Client: What surface of the target does the binder cover?

Consultant: A largely hydrophobic patch, mostly helix and loop, edged with charged residues. The target is an SRPBCC family protein from an Acidimicrobiales bacterium. Every structure and binding effect here is computed, not measured.

Client: The target sequence is MPDQIVVERSQHISAAPADVFAHVVDLTKWGQWSPWDSKDPNMQKTFTGDAGTVGSGYSWVGNRNVGEGRMTITDVDAPNRVTIDLEFLKPFKDHSVSELSVAQSGDGSQVTWKMITENTLMKKFMGIFKSLDKMVGPDFEKGLAGLKRITEA

The starting minibinder, two helices joined by a loop, is VEALRRMYREGLRQYRAMFDFYYGGGNGPNVTPEEYRELKRDYEEMVRAARRRYRALVRELRR

The predicted pose of the binder on its target:
Amino acid sequence: MPDQIVVERSQHISAAPADVFAHVVDLTKWGQWSPWDSKDPNMQKTFTGDAGTVGSGYSWVGNRNVGEGRMTITDVDAPNRVTIDLEFLKPFKDHSVSELSVAQSGDGSQVTWKMITENTLMKKFMGIFKSLDKMVGPDFEKGLAGLKRITEA
Amino acid sequence: VEALRRMYREGLRQYRAMFDFYYGGGNGPNVTPEEYRELKRDYEEMVRAARRRYRALVRELRR
Repeated sequence: MPDQIVVERSQHISAAPADVFAHVVDLTKWGQWSPWDSKDPNMQKTFTGDAGTVGSGYSWVGNRNVGEGRMTITDVDAPNRVTIDLEFLKPFKDHSVSELSVAQSGDGSQVTWKMITENTLMKKFMGIFKSLDKMVGPDFEKGLAGLKRITEA
Repeated sequence: VEALRRMYREGLRQYRAMFDFYYGGGNGPNVTPEEYRELKRDYEEMVRAARRRYRALVRELRR
């Protein structure tokens, strides 16, 4: 059984990498494209630090469809990659690392959203690693489609 | 036995919460109704399999 669980989706976007990356690295802009914002329009959001920098953060508290958690940028390799620490608190506690990568592809960009989480003894026993891609992947696809829509507009 | 039982019960709770979060929310799933039925069947089978594993291990520990 693997020690880590990886979920990954990619999307081609007909926009310059720097434009796409600007919407990814700045957590204050995620509401424009993320798959979760429409699930609770009354979600409470708190932003800390300087947008787009290492150590900047985003906390949310919402209904059961978005839960409660926080994200912190831990690394930035502009305009190609941002690494985000995600701590989920409700409805379940979990920790993951998200990596969003933007690469030049023709006249546009290839964007990859990758999530990595530990395959704990409990997750291994329950077999959660077999289902996580199906649970999370569609949200990643929806978010990348939203990012495409707003950056190509 | 007690540590195993705690892990099993927490695992069930977390897996149900994950399924409900991703597919049971008020806005519905991001998938077709047919895809949702398949995902729910897979979830239920994984819960049944976890229960079988748990019961087998409890039996071995009480041997």

Step one changes the binder's M to R at position 7, R to Q at 53 and Y to D at 54. All three old residues touch target F125. True or false: predicted binding changes very little.

Consultant: False; it deteriorates sharply, and the binder cannot be placed reliably. Putting charges around an aromatic ring probably costs hydrophobic contact. The starting design remains the template, the best so far, on which each step builds.

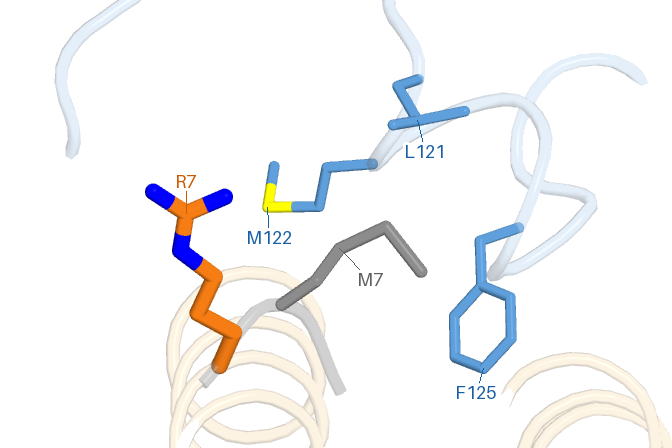
M to R at position 7 near target L121, M122 and F125, with the old side chain gray, the new one orange and the target blue. Here and below, any dashes link polar atoms that lie close in one sampled model; a bond that most other predictions lack is treated as absent in the text.

Client: Next, N to F at 30, A to V at 50 and R to I at 53. The old residues hydrogen-bond to target D139, touch M126 and hydrogen-bond to F125's backbone, respectively. What's the binding outcome?

Consultant: A predicted reduction, with an uncertain pose. Neither phenylalanine nor isoleucine can make those side-chain hydrogen bonds, which may explain it.

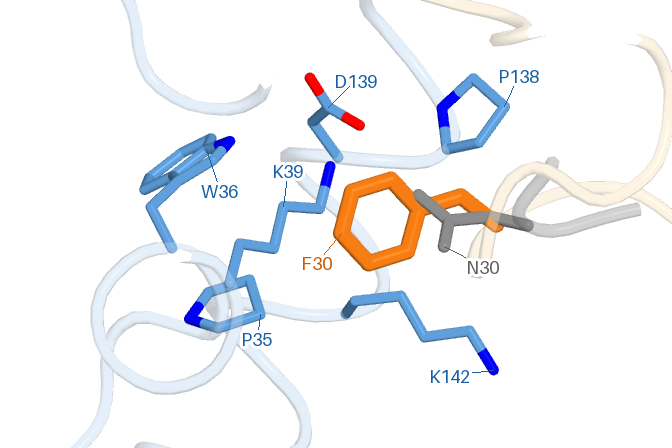
N to F at position 30, with target P138, D139 and K142.

Client: Y to L at 23 and N to D at 27. The tyrosine hydrogen-bonds to the backbone of target K134 and M135; the asparagine grazes target K39 and N65. Harmful or helpful?

Consultant: Helpful, the prediction suggests, so both enter the template. Binder L23 only brushes target M135, but binder E38 gains a salt bridge to target K134. Binder D27 lies near target K39, where negative charge may suit. Neither edit can take sole credit.

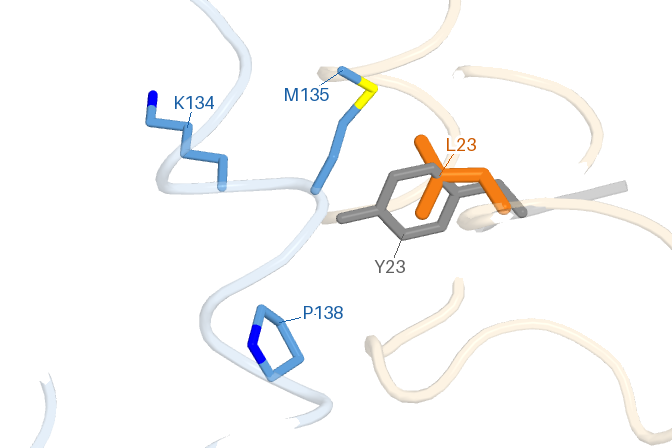
Y to L at position 23, with target K134, M135 and P138.

Client: D to P at 27, E to R at 38 and L to F at 39. The aspartate skims target S38 and K39; the others contact target K134. How is the bound state affected?

Consultant: It is predicted to be strongly destabilised. The salt bridge goes, and the binder's loop loses contact with target N65 and P138. Arginine probably repels the lysine, while proline may distort the loop.

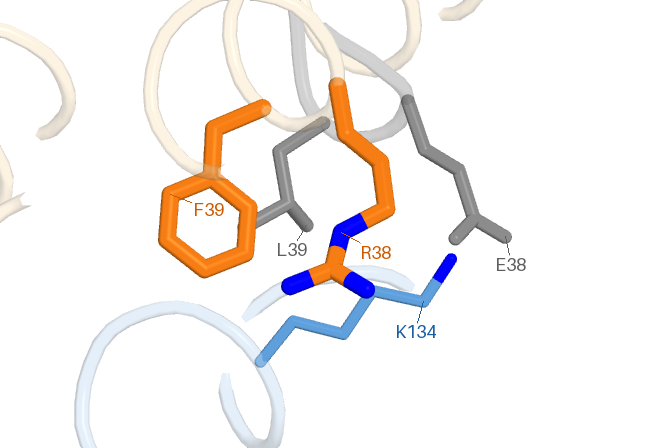
L to F at position 39 and E to R at 38, with target K134.

Client: Characterise L to D at 39 with A to I at 50, where the old residues touch target K134 and M126, respectively.

Consultant: Very unfavourable: predicted binding suffers. Binder D39 forms a salt bridge with target K134 and binder I50 still meets target M126, but loop contacts slip. The new charge pair may not repay the loss of leucine's packing.

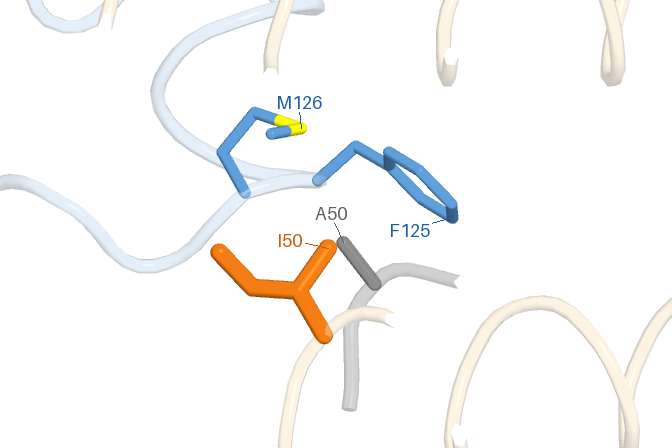
A to I at position 50, with target F125 and M126.

Client: F to Q at 21 and R to L at 53. The phenylalanine nestles among target N65, V66, F88, P91 and F92; the arginine bonds to target F125's backbone. True or false: little changes.

Consultant: False; modelled binding deteriorates badly. Binder Q21 reaches only target N65, and binder L53 loses the hydrogen bond. Emptying that mostly hydrophobic pocket is a likely cost.

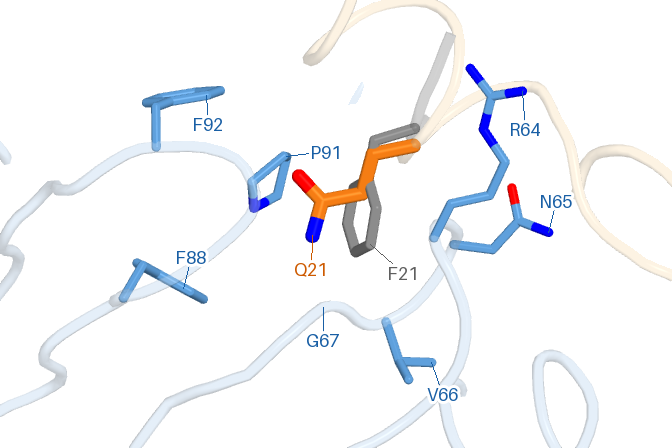
F to Q at position 21, with target N65, V66, F88, P91 and F92.

Client: Y to A at 22 and L to W at 23. The tyrosine lies against target F92, M135 and V136, while the leucine grazes M135. What's the outcome?

Consultant: A large predicted reduction, with no dependable pose. Alanine presumably leaves a gap that the neighbouring tryptophan cannot fill.

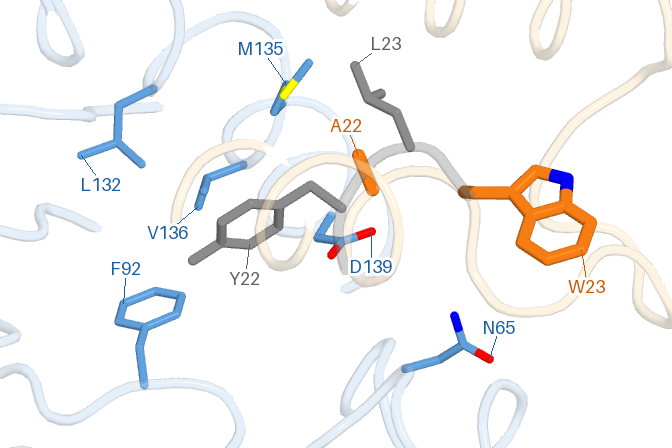
Y to A at position 22 and L to W at 23, with target F92, M135 and V136.

Client: L to M at 39, A to G at 50 and Y to K at 54, replacing contacts with target K134, M126 and F125, respectively. Harmful or helpful?

Consultant: Very harmful, by the prediction. Binder M39 adds contact with target M135, but binder G50 and K54 hardly reach target F125. Losing the aromatic partner probably hurts, and glycine tends to loosen helices.

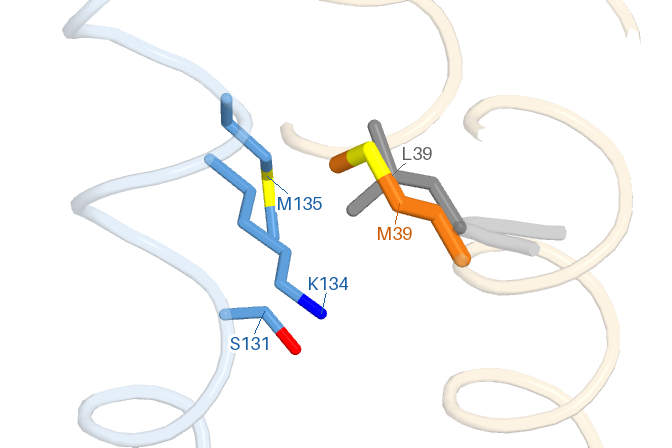
L to M at position 39, with target S131, K134 and M135.

Client: A to M at 50 and L to E at 57, where the old residues rest on target M126 and F125, respectively. What happens to the bound state?

Consultant: It is destabilised in the model. Both contacts persist, but binder E38 loses its salt bridge. Glutamate is probably a poor neighbour for a phenyl ring, and methionine may crowd the interface.

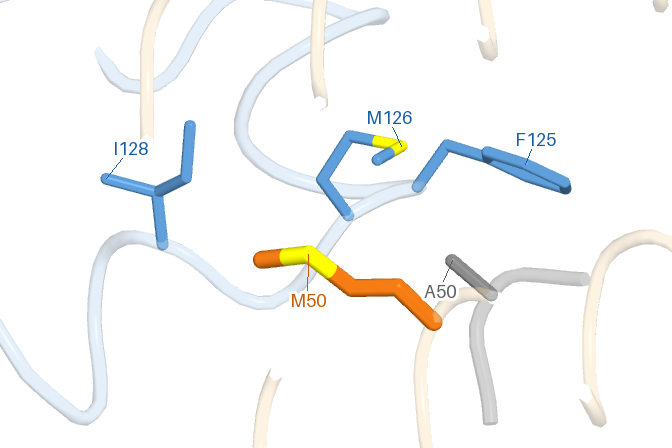
A to M at position 50, with target F125, M126 and I128.

Client: Characterise A to S at 17 with L to F at 39. The alanine touches target F92, and the leucine target K134.

Consultant: Unfavourable: computed binding suffers. Both contacts survive and others appear, so the contacts don't explain the decline.

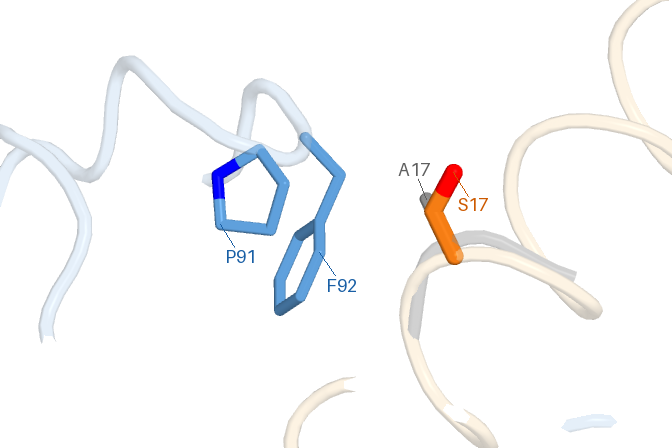
A to S at position 17, with target P91 and F92.

Client: Y to W at 15 and L to K at 39. The tyrosine touches target I128 and hydrogen-bonds to S131; the leucine meets target K134. True or false: binding hardly shifts.

Consultant: False; predicted binding deteriorates steeply, leaving the pose in doubt. Tryptophan may be too bulky, and the new lysine may repel target K134.

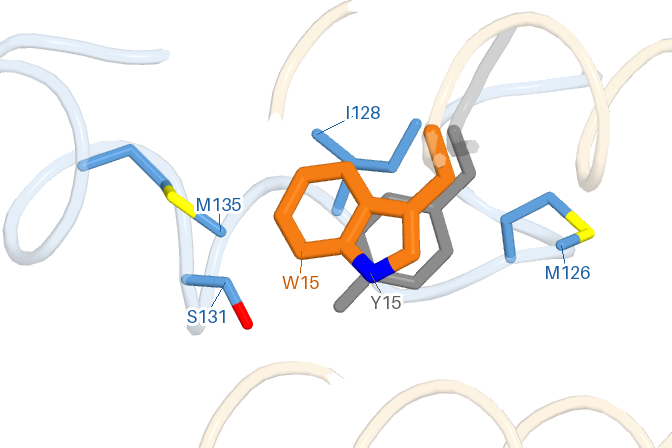
Y to W at position 15, with target I128, S131 and M135.

Client: M to L at 7 and F to Y at 21. The methionine spans target L121, M122 and F125; the phenylalanine fills the pocket by target F88. What's the outcome?

Consultant: A reduction in predicted binding. Binder Y21 keeps the pocket contacts and hydrogen-bonds to target V66's backbone, but binder L7 and L57 lose target F125. Leucine's shorter reach or the cost of burying a hydroxyl could be responsible.

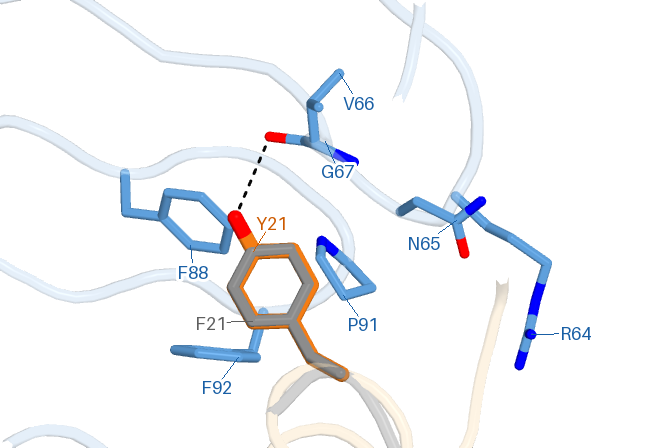
F to Y at position 21, with target V66, F88, P91 and F92.

Client: G to T at 24, which has no lasting target contact, and M to H at 46, which touches target G127 and K130. Harmful or helpful?

Consultant: Helpful in the prediction, and the template takes both. Binder T24 stays off the target, and binder H46 keeps only target K130. Binder Y8, N30 and L39 gain contacts, while binder Y15 loses its hydrogen bond. A subtle repositioning may be the reason.

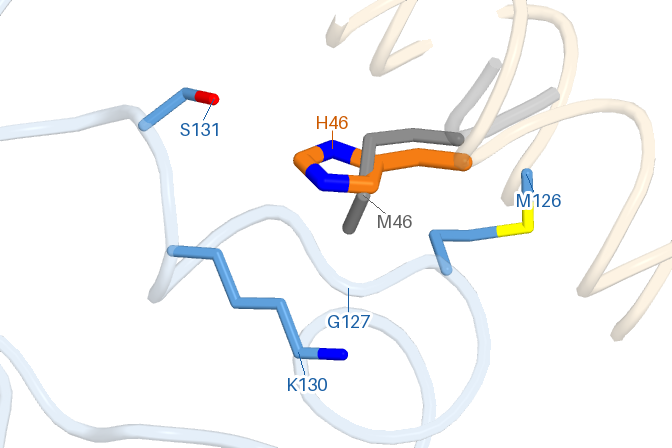
M to H at position 46, with target G127 and K130.

Client: Y to F at 8, L to K at 12 and M to R at 18. The old residues touch target F125, M126, and F92 with I128, respectively. How does the bound state respond?

Consultant: It is predicted to be stabilised, so all three join the template. Binder F8 now spans target F125 and M126, and binder K12 retains M126. Binder R18 keeps its packing and forms a salt bridge with target D94, though it nears the like-charged K123. Long charged side chains can pack with their carbon stems, which may suit this edge.

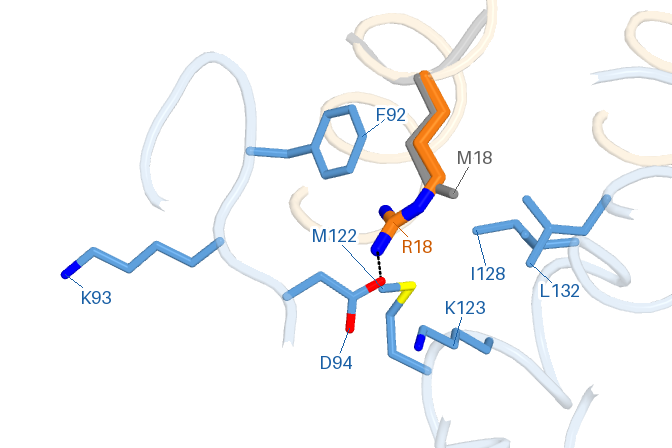
M to R at position 18, with target F92, D94, K123 and I128.

Client: Characterise N to R at 30 with Y to R at 54. The asparagine touches target P138 and hydrogen-bonds to D139; the tyrosine leans on target F125.

Consultant: Strongly unfavourable: modelled binding suffers. Binder R30 forms a salt bridge with target D139 but presses against positive target K39. Binder R54 scarcely reaches target F125, and binder L57 loses it. Repulsion and lost packing probably outweigh the bridge.

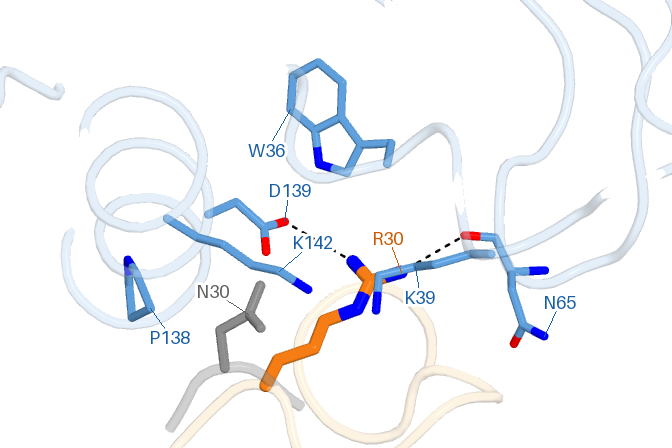
N to R at position 30, with target K39, N65 and D139.

Client: R to M at 18, which touches target F92, I128 and D94, and G to P at 28, which grazes target K39. True or false: binding changes very little.

Consultant: True, as predicted, so the template stands. Binder P28 makes no lasting contact. Binder M18 keeps the packing while shedding both the salt bridge and the repulsion, which may cancel out. The previous gain therefore cannot be pinned on that bridge.

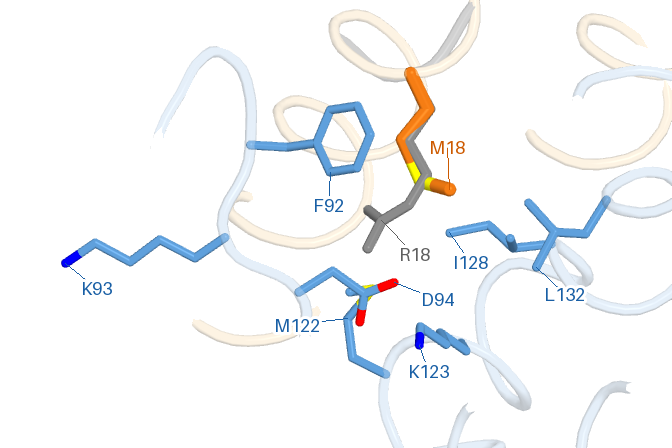
R to M at position 18, with target F92, D94, K123 and I128.

Client: F to W at 19, which brushes target M135, and F to Y at 21, in the pocket by target F88. What's the outcome?

Consultant: A predicted reduction. Binder W19 gains nothing, and binder A17, Y21 and Y22 all lose target F92. Both steps with tyrosine at 21 fall short, hinting that its hydroxyl fits poorly, though neither isolates it.

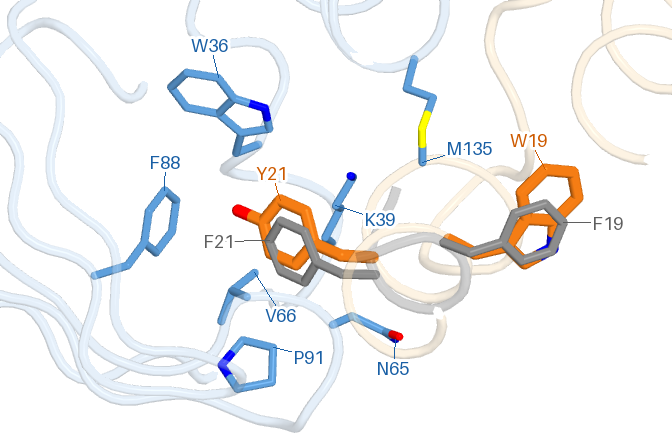
F to Y at position 21 and F to W at 19, with target V66, F88, P91 and M135.

Client: E to R at 38, A to L at 50 and L to R at 57. The glutamate pairs with target K134, the alanine touches target F125 and M126, and the leucine touches F125. Harmful or helpful?

Consultant: Severely harmful, by the prediction. The salt bridge disappears, and binder L50 and F8 lose target M126, although binder R57 still meets target F125. Charge reversal and crowding are plausible causes.

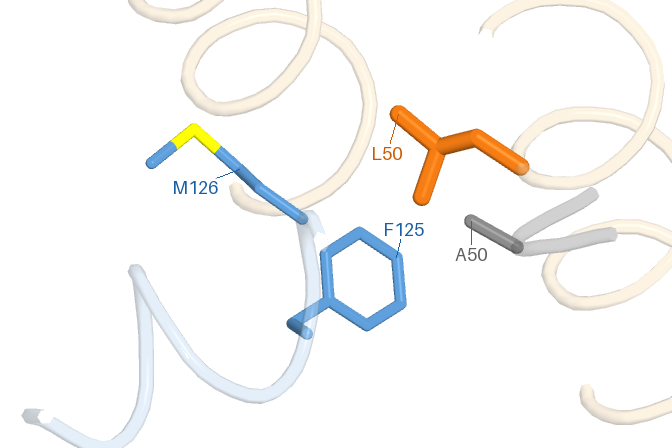
A to L at position 50, with target F125 and M126.

Client: Which design is best overall?

Consultant: The template from step fourteen, predicted to bind far better than the start, with a confidently modelled interface. It carries F8, K12, R18, L23, T24, D27 and H46, and reads VEALRRMFREGKRQYRARFDFYLTGGDGPNVTPEEYRELKRDYEEHVRAARRRYRALVRELRR

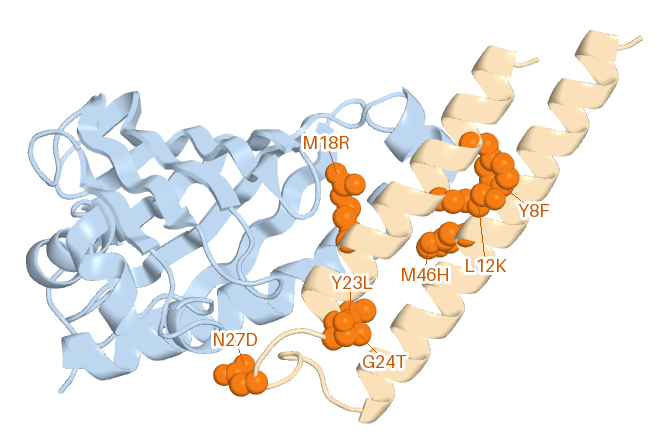
The final complex, with the target pale blue, the binder pale orange and side chains that differ from the start as orange spheres.

Client: What does this target want from a binder?

Consultant: The predictions favour two hydrophobic anchors. Binder F21 and Y22 supply aromatic rings around target F92, helped by a long side chain at 18, either arginine or methionine. Binder M7, F8, Y54 and L57 enclose target F125, with R53 bonding to its backbone and a small alanine at 50. Around the rim, they favour binder N30 against target D139, and binder E38 and L39 against target K134.

Edits come in groups, so individual preferences are inferences. Still, the predictions argue against charges at binder positions 7, 54 and 57, positive residues facing target K134 or K39, shrinking the rings at 21 and 22, adding a hydroxyl at 21, and replacing A50 or L39. A new salt bridge alone is no promise of stronger predicted binding.